Binding an AAA+ ATPase domain-containing protein

How can a small protein grip a surface where exposed backbone, oily side chains and charges of both signs lie close together? Every polar group it covers loses water and needs a new partner. That is the problem this site on an Actinomycetes AAA+ ATPase domain-containing protein poses for a 64-residue minibinder.

Target sequence: MFEGVDLDVPAGGLLVAHGPAGSGRTSLLLALAGRMRLSGGAVRVGGHVLPAEGRRVRAAVAVARAAPAVALEGRLRVKEVMAERRLTGGGVTERRIREAFEAVGFAPRGTDLIEDLDPVDALLLATALALAERPGALVVDDVDDGLPPEAHDRAWQALDRVRDSGPTVLAGCVRMPPPTPGLVALSLPRRSRDRLPAETVPADRLPTAGTAVPRKDADT

Starting binder: GPLRWTEVAIRLVDDGKRVRVHARLRKRYPDGYMNLNLTLPFDKADPDFAENLAEFLARFLPRR

In silico complex, binder last:
């Protein structure tokens, strides 16, 4: 999808990649989080240059959600994912998780199954667990997935509260989010369309008519 | 508007099989800016190549 991505963003910034399925949104976010290698380019998030191996990015950028690569296991209970994160999350404590729950405005019951949570509660749980790692930047894709209209404001307001606590948020969604100070939106169009298999088979990506379209204001 | 990039520079590189879009985007804030540089290939073998390229570029080109 993307071959190179370079990002320099201030602390507490908000970049939202929005577009339909198949637009490359998730791949962009995973690349920025150091979870997907690009064939070229460099990534700098929160002032950290991404190393070639991606290890320092993985320490500085937490991924709350980037399905299917990063998602909470629906068959687990909240207390089980909390316990797992305390063991694996590097400095994640019960206190940090509780502070993160307060920041996002969500306090789940430990006995709840992940798969039984409302979509907004699942989003807030994933966000809080990632925030408890105290990252410089937090990636959360599919922010608006499955949300009824009345839950959209709660989701975006929770991400604003995360930004207020310091980290930059790199979010993915389908619909343009509500305006907020510091928001920068990247609109990604669909890269594929419904087609008969003979026209869309990846192994048969033969040239069609196409002309480079120069930028109208190439005066920079 | 406030959700738009402040500065946009786009360069297209055609290698015969692909057109690569190199986009340099900046959004200015009162206390700084965000820079985003993207390299995105468009495969000429894609049946929707021209439409996909045009749609992507339209997201960055200014409107009258």
């Amino acid at each position: 999808m993307f071959e190179g991505v370079d990002l320099d963003v201030p602390a507490g910034g908000l970049l939202v990649a929005h577009g339909p399925a198949g637009s490359g949104r998730t791949s962009l976010l995973l690349a920025l989080a150091g979870r997907m290698r690009l064939s070229g380019g460099a990534v700098r998030v929160g002032g950290h240059v991404l190393p070639a191996e991606g290890r320092r990015v993985r320490a500085a950028v937490a991924v709350a959600r980037a399905a299917p690569a990063v998602a909470l296991e629906g068959r687990l209970r909240v207390k089980e994912v909390m316990a797992e994160r305390r063991l694996t999350g590097g400095g994640v404590t019960e206190r940090r998780i509780r502070e993160a729950f307060e920041a996002v405005g969500f306090a789940p019951r430990g006995t709840d199954l992940i798969e039984d949570l409302d979509p907004v509660d699942a989003l807030l749980l994933a966000t809080a667990l990632a925030l408890a790692e105290r990252p410089g930047a937090l990636v959360v894709d599919d922010v608006d997935d499955g949300l009824p209209p009345e839950a959209h404001d709660r989701a975006w307001q929770a991400l604003d509260r995360v930004r207020d606590s310091g980290p930059t948020v790199l979010a993915g969604c389908v619909r343009m989010p509500p305006p907020t100070p510091g928001l920068v939106a990247l609109s990604l169009p669909r890269r594929s369309r419904d087609r008969l298999p003979a026209e869309t088979v990846p192994a048969d990506r033969l040239p069609t008519a196409g002309t480079a379209v120069p930028r109208k204001d190439a005066d920079t | 508007g406030p959700l738009r990039w402040t500065e946009v520079a786009i360069r297209l590189v055609d290698d015969g099989k692909r057109v690569r879009v190199h986009a340099r985007l900046r959004k200015r804030y009162p206390d700084g800016y965000m820079n985003l540089n993207l390299t995105l290939p468009f495969d000429k073998a894609d049946p929707d190549f021209a439409e996909n390229l045009a749609e992507f570029l339209a997201r960055f080109l200014p409107r009258r």

At the start, the binder's third strand pairs with the target's backbone from E3 to D8, and its helix lies against target L186, S187 and P189. None of these binders was made or assayed; structures and binding effects alike are computed.

1. Binder K44, in a loop, has no stable contact with the target. What does K44T do to affinity? Prediction: Lowers it sharply. No reliable bound arrangement emerges, and the contacts do not explain why.

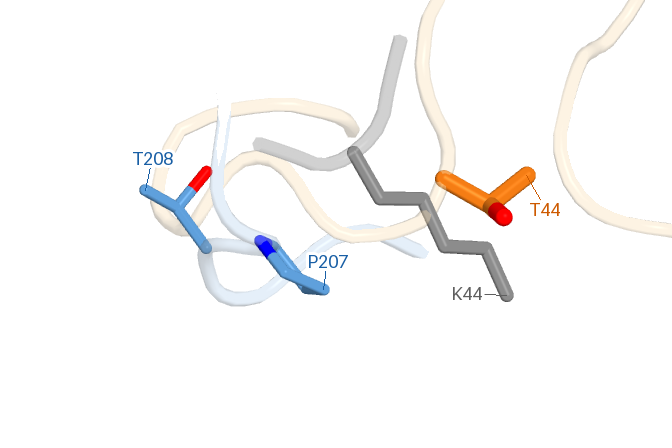
K44T with target P207 and T208; close-ups show the old side chain gray, the new one orange and target residues blue. In every panel, a dashed line is a polar contact in that particular model; the discussion ignores those that don't recur across predictions.

2. Binder N37, in the third strand, pairs its backbone with target D6 and rests against that residue. With N37E, is binding tightened or loosened? Prediction: Greatly loosened, by the look of it. The binder cannot be placed with confidence, possibly because glutamate and D6 repel each other.

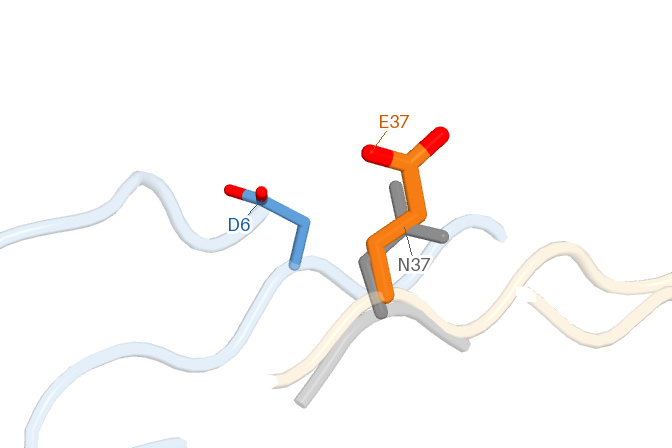
N37E, shown with target D6.

3. Binder E55, in the helix, leans on target P189. Does the E55V candidate bind more tightly than the best design so far? Prediction: No, much less tightly. Its position is uncertain. Valine branches close to the backbone and may destabilize the helix.

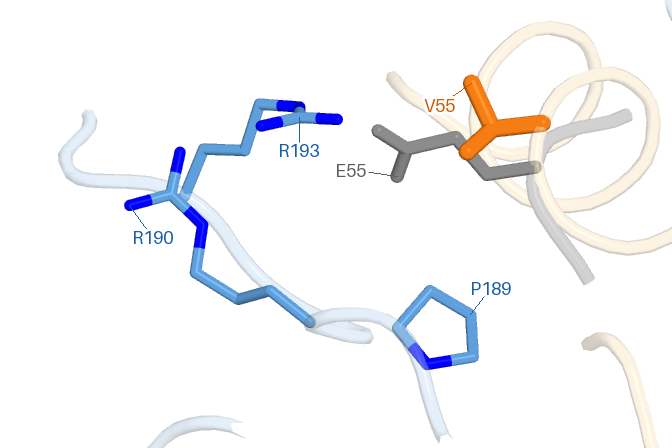
E55V with target P189, R190 and R193.

4. Would E55F, replacing that same neighbor of target P189, make a stronger or a weaker candidate? Prediction: Far weaker, it seems, with no dependable fit. Phenylalanine suits helices better than valine, so the shared problem may be losing negative charge near the target's arginine-rich loop.

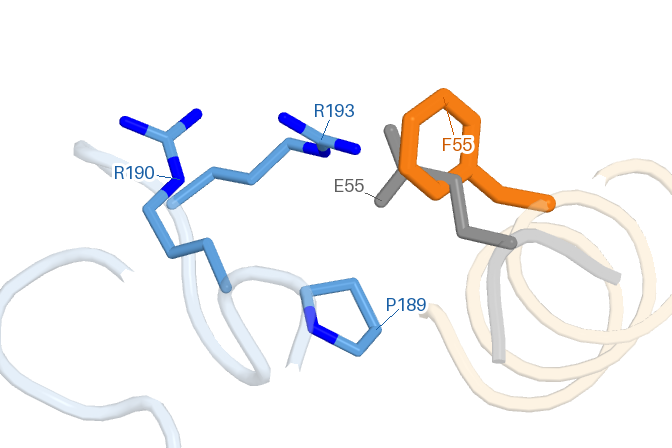
E55F with target P189, R190 and R193.

5. Binder L12, in the first strand, makes no lasting target contact. What does L12G do to affinity? Prediction: Lowers it greatly. No clear complex emerges. Removing the side chain may undermine the binder's own fold.

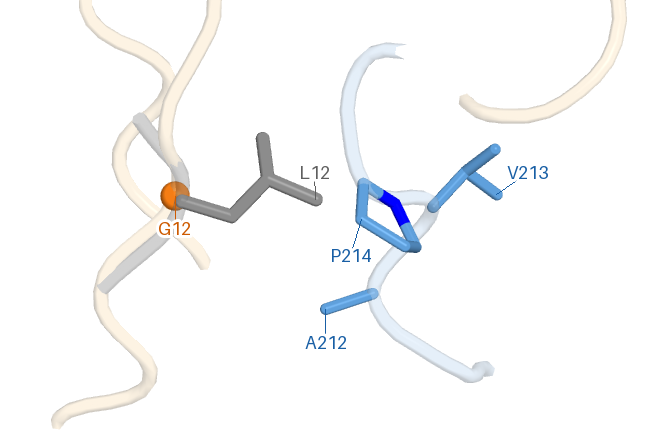
L12G, drawn with target A212, V213 and P214.

6. Binder R18, in the second strand, has no consistent target partner. Does R18P tighten or loosen binding? Prediction: Apparently loosens it a great deal, leaving the placement unresolved. Proline lacks a backbone hydrogen-bond donor and probably disrupts the sheet.

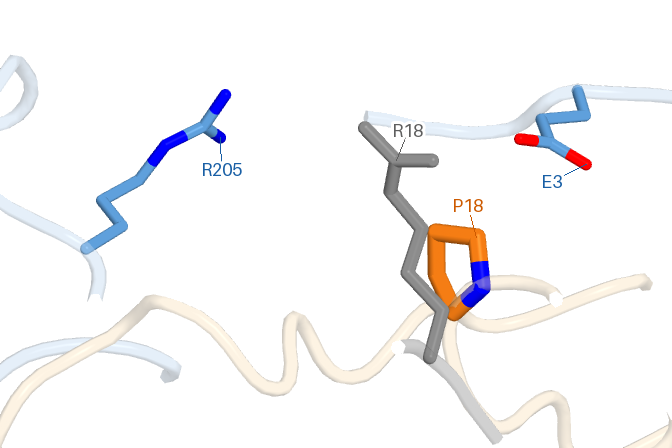
R18P with target E3 and R205.

7. Binder R20, also in the second strand, lies against target E3 and forms a salt bridge with it. Does the R20V candidate bind more tightly than the best design so far? Prediction: No, far less tightly. It has no convincing bound position, plausibly because valine cannot supply the opposing charge.

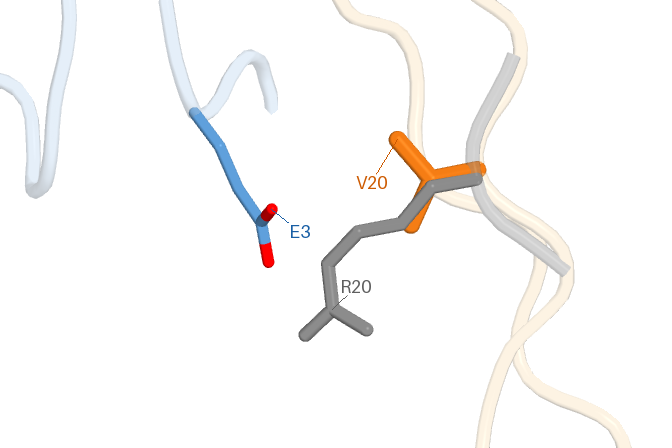
R20V, shown with target E3.

8. Binder D48, in a loop, grazes target R193. Would D48K make a stronger or a weaker candidate? Prediction: Weaker, it seems. The complex is poorly defined, and the target's nearby arginines may repel the lysine.

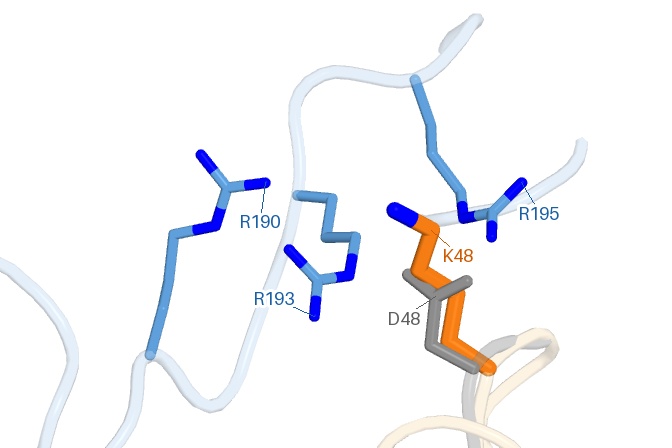
D48K with target R190, R193 and R195.

9. Binder D46, another loop residue, only brushes target R191. What does D46Y do to affinity? Prediction: Lowers it. No trustworthy fit appears. Tyrosine may forfeit a longer-range attraction to this positive stretch of the target.

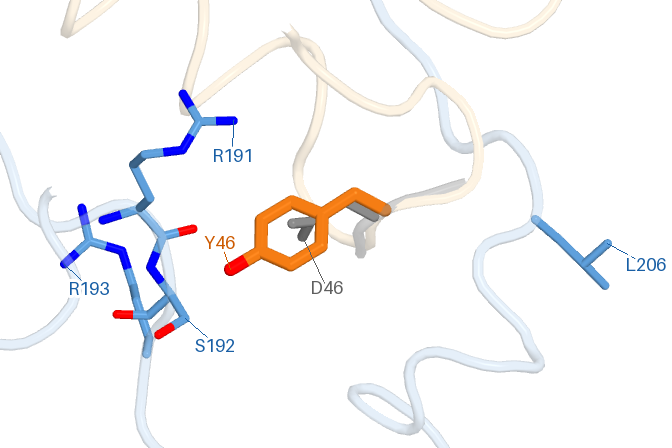
D46Y with target R191, S192, R193 and L206.

10. Binder K27, in the second strand, rests on target V184. With K27I, is binding tightened or loosened? Prediction: Much loosened, by the look of it, with the binder's placement in doubt. Lysine's flexible chain may cover V184 in a way that shorter, branched isoleucine cannot.

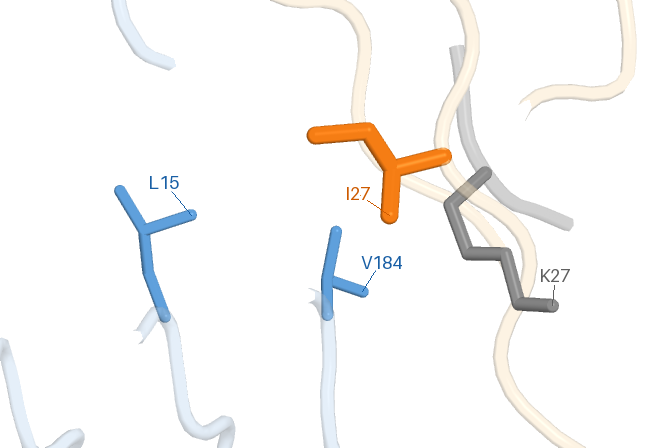
K27I, drawn with target L15 and V184.

11. Binder E51, in the helix, holds no regular target contact. Does the E51H candidate bind more tightly than the best design so far? Prediction: No, about as tightly. The binder shifts, but histidine finds no lasting partner either, which may explain the tie. The substitution is not kept.

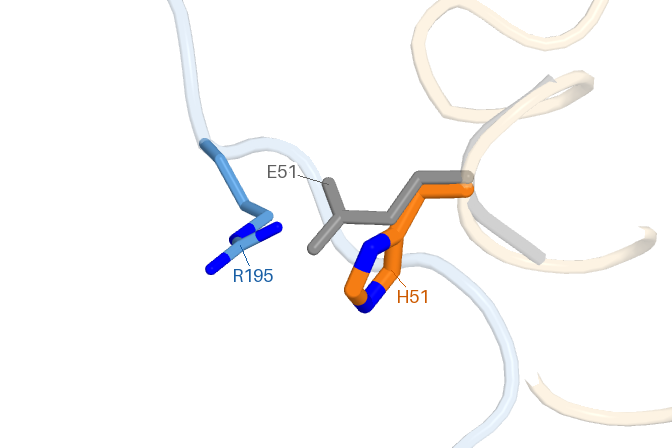
E51H, shown with target R195.

12. Binder L38, in the third strand, nestles against target F2, V5 and L186. Would L38Q make a stronger or a weaker candidate? Prediction: Much weaker, it seems. No well-defined complex results. Burying glutamine's polar amide among these hydrophobic side chains is probably costly.

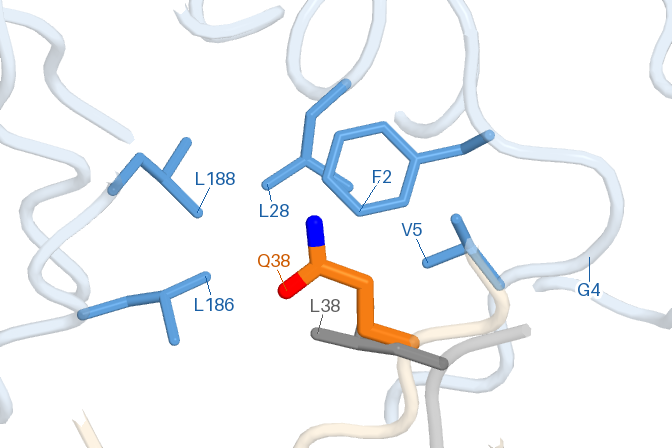
L38Q with target residues including F2, V5 and L186.

13. Binder R20 is the salt-bridge partner of target E3. What does R20H do to affinity? Prediction: Lowers it steeply, leaving no reliable placement. Histidine is shorter and mostly neutral, so this result and R20V suggest a need for reach and positive charge.

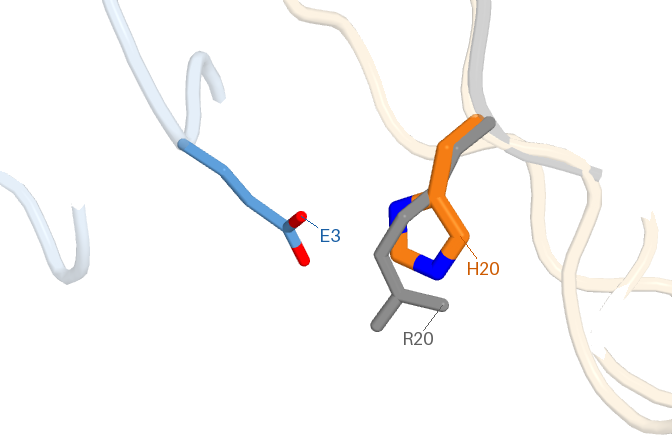
R20H, drawn with target E3.

14. L38F puts an aromatic ring where the binder's leucine meets target F2, V5 and L186. Is binding tightened or loosened? Prediction: Tightened, by the look of it. F38 keeps those partners and probably fills the hydrophobic patch more fully. The binder shifts: its L40 and F42 reach target P189, and its N52 hydrogen-bonds to the backbone of target R190. Binder E55 and R59 leave P189, and R59 loses its hydrogen bond to target S187. L38F is carried forward.

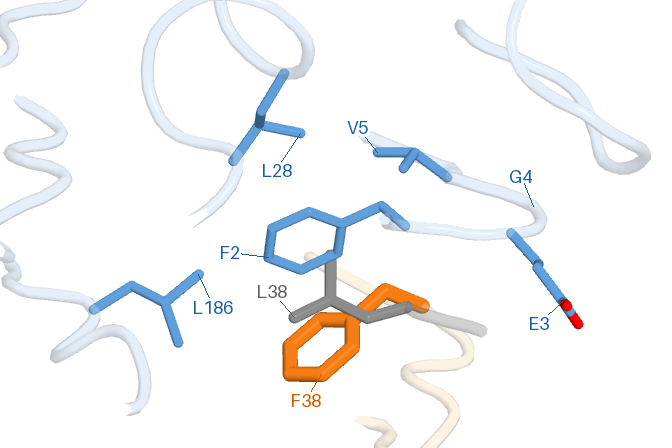
L38F with target residues including F2, V5 and L186.

15. Binder L40, in the third strand, now touches target F2 and P189. Does adding L40I give tighter binding than the best design so far? Prediction: No, far looser. The bound arrangement becomes uncertain. The two side chains are equal in size, so the position of the branch likely matters.

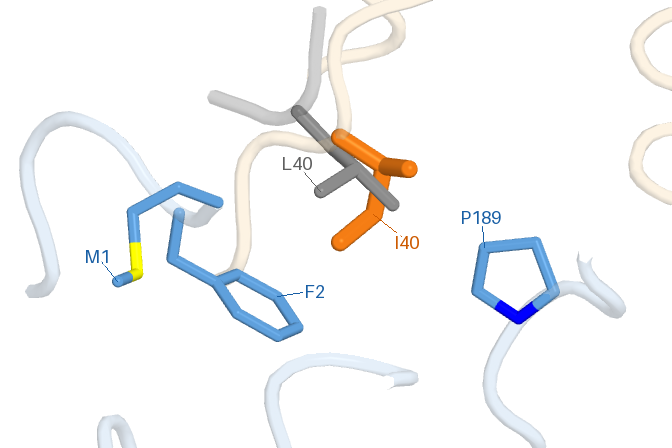
L40I with target M1, F2 and P189.

16. Binder L3, in the opening loop, sits against target M176. Would adding L3G make a stronger or a weaker candidate? Prediction: Far stronger, it seems. G3 trades that contact for a backbone-to-backbone hydrogen bond with target A185, perhaps because small, flexible glycine lets the chain approach. Binder Y29 and M34 gain contact with target G13, while M34 leaves target L7 and binder F60 leaves target L186. L3G is carried forward.

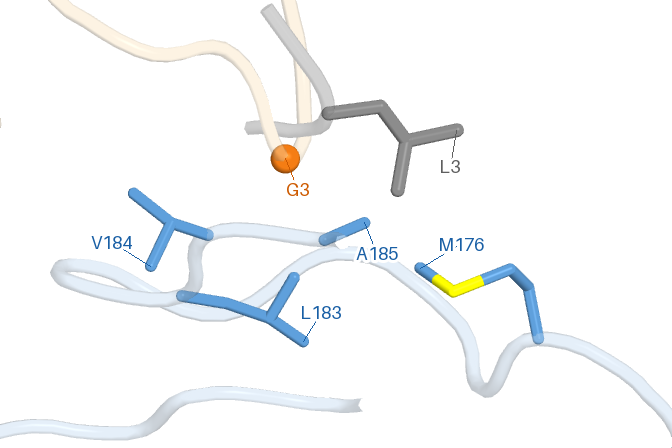
L3G with target M176, L183, V184 and A185.

17. Binder R26, in the second strand, makes glancing contact with target D217. What does R26S do to affinity? Prediction: Lowers it greatly. Serine has no stable target partner, and the binder sits differently. So faint a lost contact hardly explains the drop, and R26 stays.

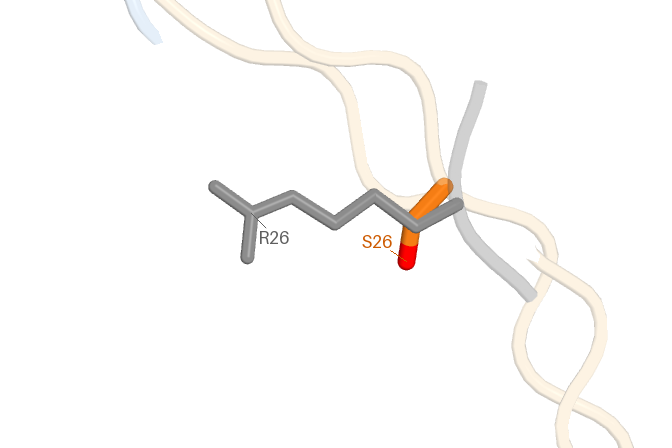
R26S, with no target residue close enough to draw.

The best design overall combines L3G and L38F and is predicted to bind far more strongly than the start, with a confidently modelled interface.

Final binder: GPGRWTEVAIRLVDDGKRVRVHARLRKRYPDGYMNLNFTLPFDKADPDFAENLAEFLARFLPRR

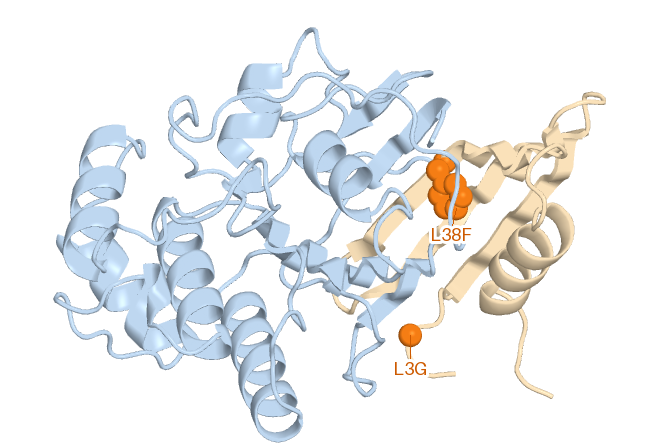
The final complex, with the target pale blue, the binder pale orange and the substitutions L3G and L38F as orange spheres.

The predictions favor a binder whose N35, N37 and T39 pair backbones with the target's E3 to D8 strand. Beside that pairing, they favor hydrophobic side chains of the right shape: phenylalanine at 38 against target F2, V5 and L186, and leucine at 40 against target F2 and P189. Along the target's V184 and A185, they favor glycine at binder position 3 for backbone bonding and lysine at 27. Binder W5, Y29 and M34 also cover this region, though none was varied.

Charge appears to matter too. The predictions favor arginine at binder position 20 opposite target E3, and acidic residues at 46, 48 and 55 toward the target's arginine-rich loop. They disfavor glutamate beside target D6, a polar side chain at 38 and isoleucine at 27 or 40. They also favor keeping binder L12, R18, R26 and K44, since a residue that scarcely meets the target can still be costly to replace.